Editing a nanobody against TusB

The starting design was a nanobody (VHH) modelled against TusB, a sulfurtransferase complex subunit from Rheinheimera. It sat with CDR2 and CDR3 against a target helix, while the end of CDR2 and the adjoining framework ran alongside a target strand.

Target sequence: MQNIHFPLLLVYAGSDELLALPDLSALLQFLAQPQLLVYGADTLIDSAGLQWNLDAEHRLSETGRIWSLHELTLLVQRHFFAQDQCCASKIAAADIPALISLVQQDAEANA

Starting nanobody: QVQLQESGGGLVQAGGSLRLSCAASGSTFGVNGYGWYRQAPGKEREFVAAIAIKGVALYADSVKGRFTISRDNAKNTVYLQMNSLKPEDTAVYYCAVIRSGSDGNEYWGQGTQVTVSS

Residues are numbered sequentially along each chain, not by an antibody scheme. On the helix, binder Ile98 lay against target Leu24, Ser25 and Leu28, binder Ala50 against Leu28, and binder Val56 against Leu31 and Ala32. Binder Leu58 reached between helix and strand to target Leu27, Leu28, His58 and Leu60. Along the strand, binder Ala57, Tyr59 and Asp61 made backbone hydrogen bonds with target His58 and Leu60. The backbone of binder Arg45 and Phe47 also bonded to target Asn3, and that of binder Gly101 to target Asp23. All structures and outcomes described here came from computation, and none was measured experimentally.

1. F29S was predicted to boost binding over the starting design, and this variant became the incumbent. Neither phenylalanine nor serine at this CDR1 position kept a steady contact with the target, but nearby binder Asn32 gained a hydrogen bond to target Ser25. The benefit was probably indirect, with removal of the ring perhaps letting the loop settle differently.

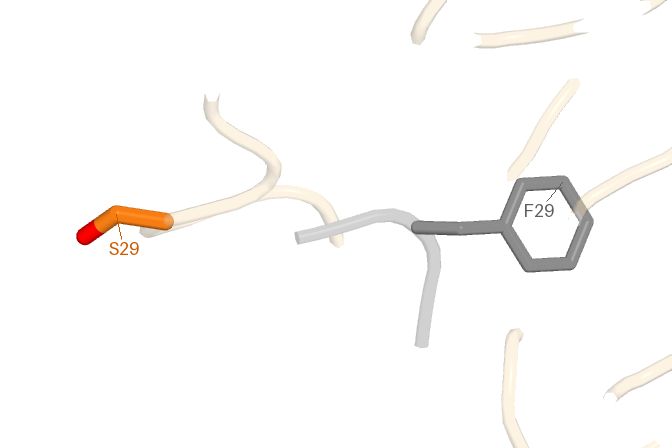
F29S is shown with the old binder laid onto the new pose, the old side chain gray and the new one orange; target residues, blue in close-ups, are too distant to appear here. Each close-up shows one of several predicted models, with close polar atoms joined by dashes; the description keeps to bonds found in a majority of the models.

2. N32D, added to that incumbent, was expected to give a stronger binder and was carried forward. Aspartate preserved the asparagine's hydrogen bond to target Ser25 and also nestled against that residue. The two side chains are almost the same size, so the gain may reflect how well a carboxylate accepts a hydrogen bond from serine.

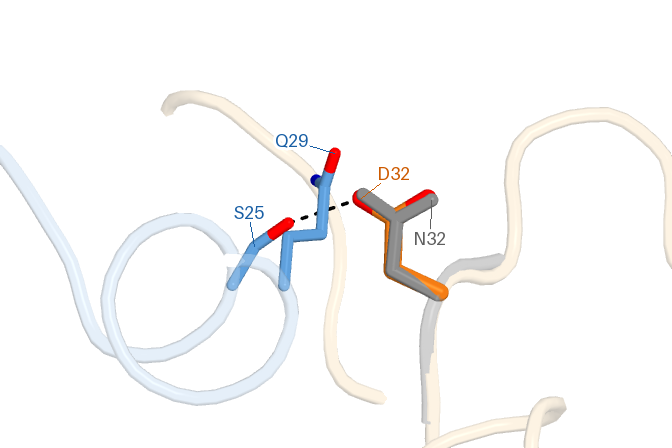
N32D is shown with target Ser25 and Gln29.

3. A57P, in CDR2, was predicted to boost binding and joined Ser29 and Asp32 in the incumbent. Proline made the same backbone hydrogen bond to target His58 as alanine, so the contacts did not explain the gain. Its ring restricts the backbone and may have held this segment in a shape suited to pairing with the target strand.

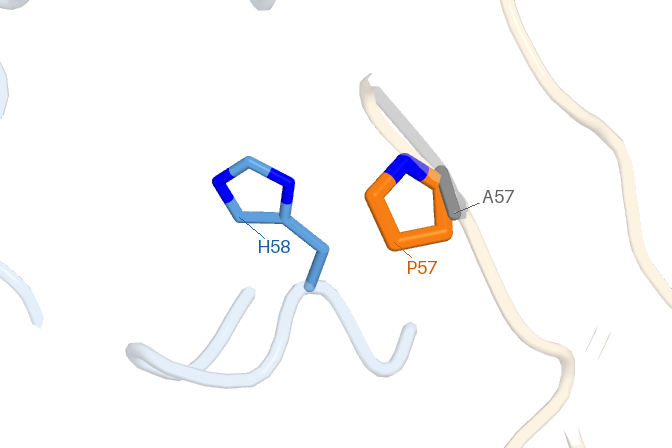
A57P is shown beside target His58.

4. S100A left predicted binding about the same, and the incumbent stood. Serine and alanine at this CDR3 position both only grazed target Asp23 and Ser25, suggesting that the hydroxyl contributed little. A contact between binder Asp61 and target Met1, present in the incumbent, disappeared without evident cost.

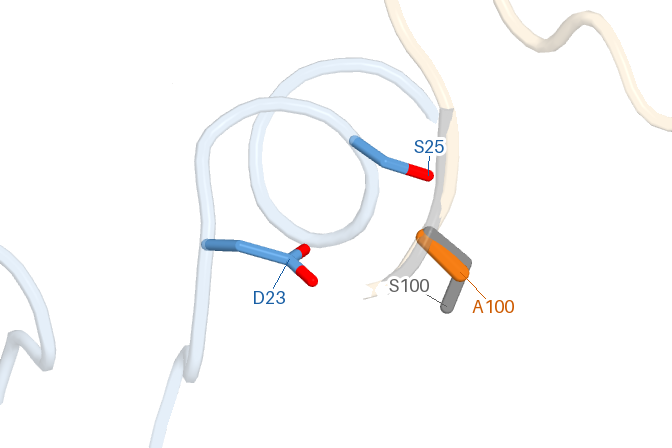
S100A is shown with target Asp23 and Ser25.

5. With A52D, the nanobody was expected to be a weaker binder, and the edit was dropped. The CDR2 alanine had only brushed target Leu28, whereas aspartate pressed against it, and binder Leu58 gained contact with target Leu31. The cost of placing a charge against a leucine, away from water, probably outweighed the added contact.

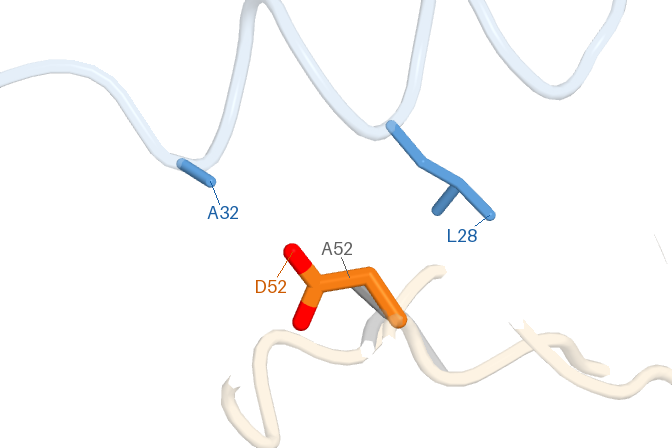
A52D is shown with target Leu28 and Ala32.

6. D32L was predicted to diminish binding and was not kept. Leucine still rested against target Ser25, but the aspartate's hydrogen bond was gone. Since leucine has a similar branched shape with no polar atoms in its side chain, simply occupying this space appeared to be insufficient.

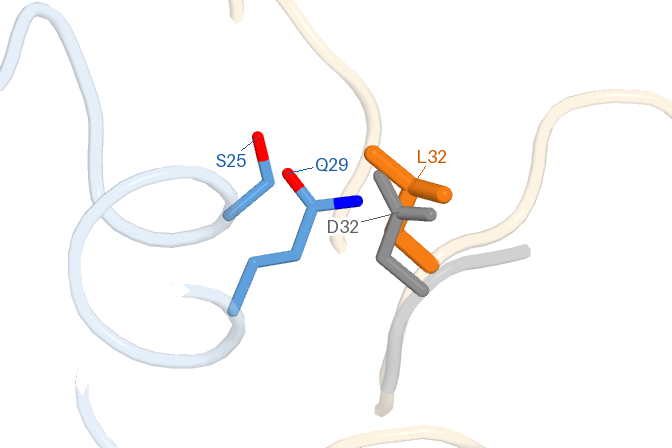
D32L is shown beside target Ser25 and Gln29.

7. E106D made no appreciable difference to predicted binding, so the incumbent kept Glu106. Neither version of this CDR3 residue engaged the target consistently. The edit shortened the side chain while preserving its charge, and presumably left the interface undisturbed.

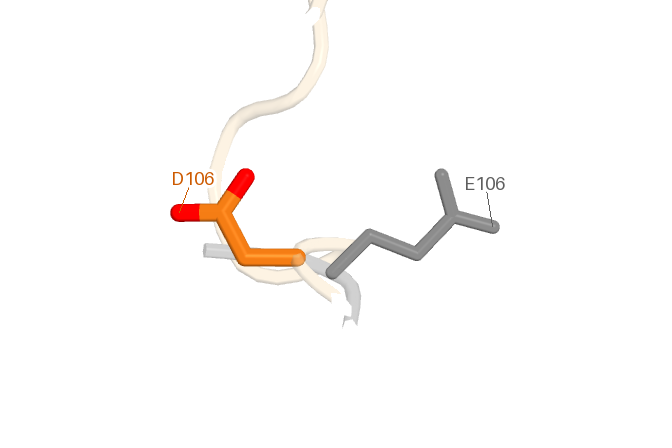
E106D is shown with no target residue close enough to be drawn.

8. The P57N variant was expected to be a much weaker binder, and proline stayed. Asparagine retained the backbone hydrogen bond to target His58, leaving no lost contact to account for the drop. Alanine, proline and asparagine all made that bond yet fared differently, which suggests that their backbone preferences mattered here.

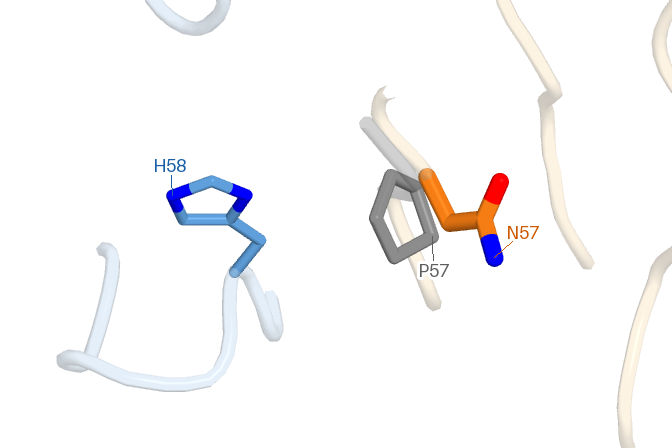
P57N is shown with target His58.

9. Y59E was predicted to diminish binding and was set aside. Glutamate maintained the backbone pairing with target His58 and Leu60 but lost the tyrosine's contact with target Arg59. Elsewhere, binder Leu58 reached target Leu31, and binder Asp61 lost touch with target Met1. An acid might seem a natural partner for arginine, but no salt bridge appeared, and the aromatic ring probably offered a better surface to lie against.

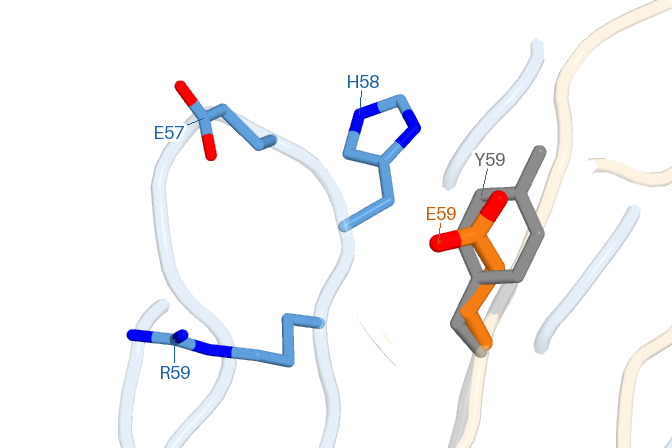
Y59E is shown with target Glu57, His58 and Arg59.

10. D32Y was expected to yield a weaker binder, leaving the incumbent in place. Tyrosine touched target Ser25 and extended to Gln29, but gave up the hydrogen bond to Ser25. The contact between binder Asp61 and target Met1 also went. Wider coverage of the helix apparently did not make up for losing the aspartate.

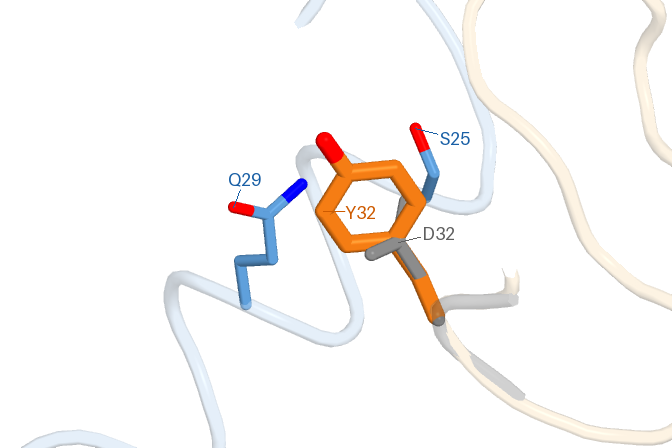
D32Y is shown with target Ser25 and Gln29.

11. S100Y was predicted to diminish binding and was discarded. Like serine, tyrosine only skimmed target Asp23 and Ser25, adding a glancing approach to Gln29. These contacts did not explain the loss. Given that alanine had been tolerated, the bulky ring may have been awkward to accommodate at this edge of the interface.

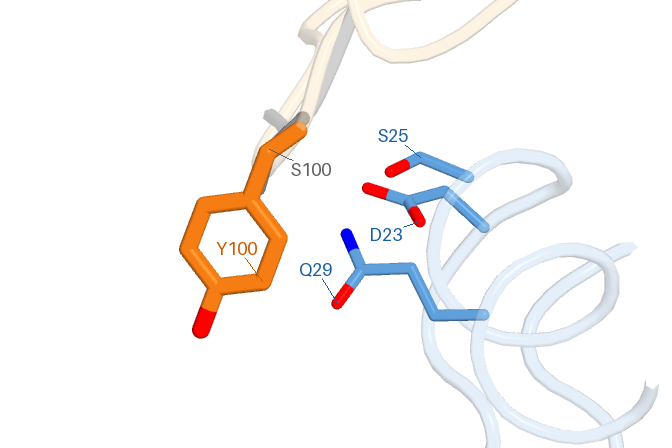
S100Y is shown with target Asp23, Ser25 and Gln29.

12. The G101K variant was expected to bind about as well as the incumbent and did not replace it. Lysine kept the glycine's backbone hydrogen bond to target Asp23 and also leaned against that residue. No salt bridge appeared despite the opposite charges, so the useful interaction here probably belonged to the backbone.

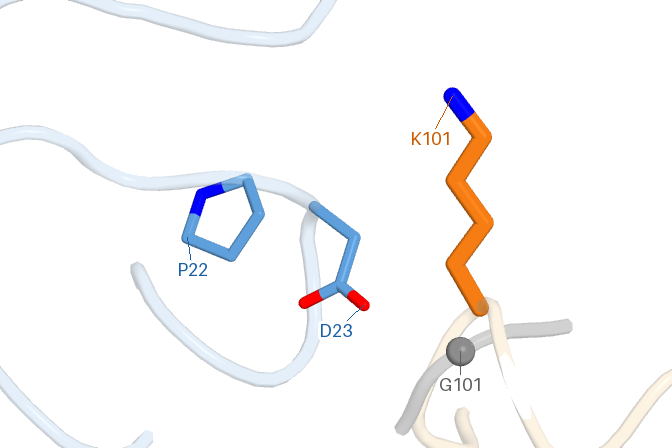
G101K is shown with target Pro22 and Asp23.

13. R99T left predicted binding essentially unchanged, and Arg99 was retained. Arginine and threonine each had only marginal contact with target Asp23 and Ser25. The arginine's length and positive charge therefore seemed to add little, even with an acidic target residue in the neighbourhood.

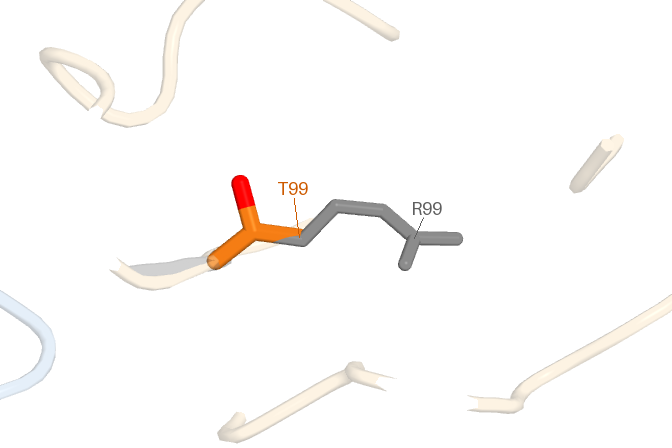
R99T is shown without target residues, none being near enough to draw.

14. L58F was predicted to diminish binding sharply and was rejected. Leucine had fitted against target Leu27, Leu28 and Leu60. Phenylalanine kept Leu27 and Leu60, lost Leu28, and reached target Leu24, Leu31 and Leu54. Binder Phe47 and Asp61 also gained packing with target Leu24 and Leu60, respectively. However, the backbone hydrogen bonds from binder Arg45 and Phe47 to target Asn3 were lost, as was that between binder Asp61 and target Leu60. The larger ring probably shifted the nanobody enough to pull the framework off these anchors.

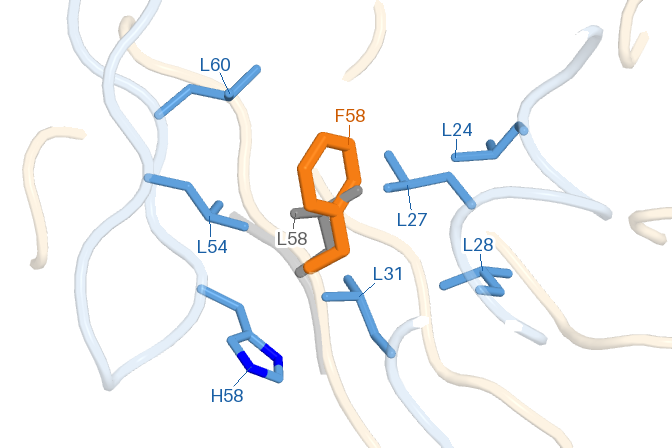
L58F is shown among target Leu24, Leu27, Leu28, Leu31, Leu54, His58 and Leu60.

15. I98N was expected to make a far weaker binder, and the incumbent kept its isoleucine. That CDR3 side chain had covered target Leu24, Ser25 and Leu28, whereas asparagine met only Leu24. Binder Asp61 also parted from target Met1. A polar amide was probably a poor substitute for branched hydrocarbon on this leucine-rich face of the helix.

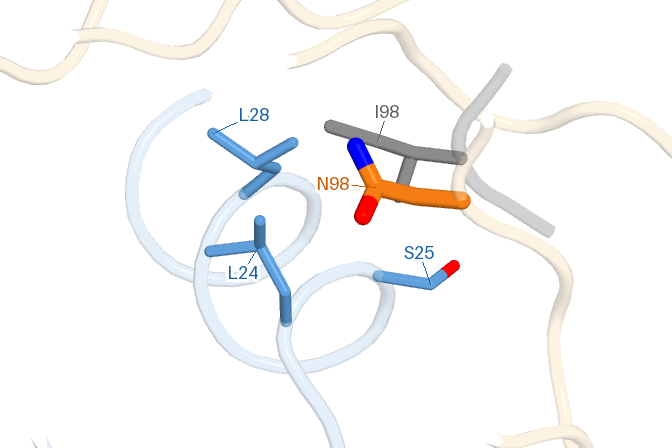
I98N is shown with target Leu24, Ser25 and Leu28.

16. D32H was predicted to diminish binding, so Asp32 remained. Histidine preserved both the hydrogen bond and the close contact with target Ser25 and added Gln29, while binder Ala60 picked up target Met1. The hydrogen bond alone therefore could not explain the preference at this position. Aspartate had outperformed asparagine, leucine, tyrosine and histidine, which suggests a role for compact size combined with negative charge.

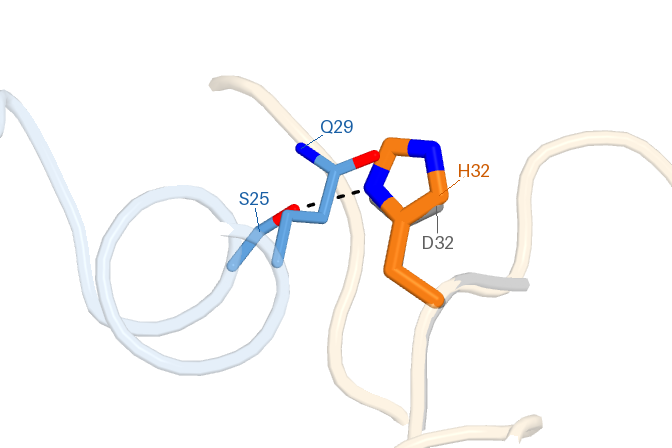
D32H is shown beside target Ser25 and Gln29.

The best design overall was F29S+N32D+A57P. It was expected to be a much stronger binder than the starting nanobody, and its interface was predicted with confidence.

Final nanobody: QVQLQESGGGLVQAGGSLRLSCAASGSTSGVDGYGWYRQAPGKEREFVAAIAIKGVPLYADSVKGRFTISRDNAKNTVYLQMNSLKPEDTAVYYCAVIRSGSDGNEYWGQGTQVTVSS

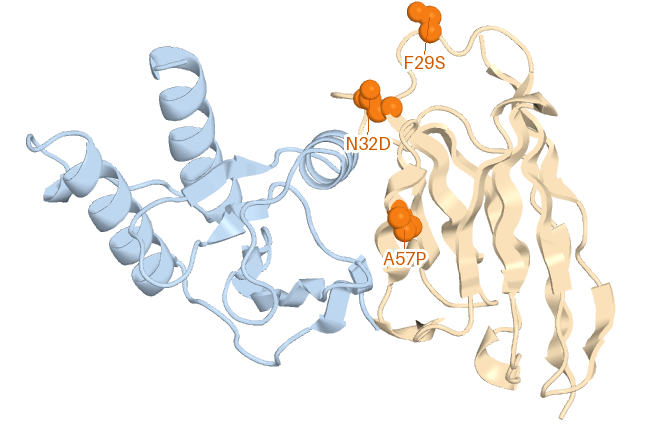
The whole final complex is shown with the target pale blue, the binder pale orange and the side chains changed by F29S+N32D+A57P as orange spheres.

Taken together, the predictions favored a binder that covered the leucines of the TusB helix with well-fitted hydrophobic side chains while pairing its backbone with the neighbouring strand. Binder Leu58 and Ile98 appeared central to the hydrophobic contact, supported by Ala50 and Val56. Along the strand, the preferred binder residues were proline at 57 and tyrosine at 59, the latter lying against target Arg59, with framework Arg45, Phe47 and Asp61 supplying further backbone hydrogen bonds. In CDR1, the predictions favored aspartate at 32, facing target Ser25, and serine over phenylalanine at 29.

The binder changes they disfavored most were an aromatic ring at 58 and asparagine at 57 or 98. They also argued against an acid at 52 or 59, a bulky ring at 100, and larger or uncharged replacements for Asp32. Alanine at 100 and the edits tried at 99, 101 and 106 were tolerated without gain. Extra contact was an unreliable guide to predicted binding, which seemed to depend more on matching the local chemistry and keeping the backbone hydrogen bonds intact.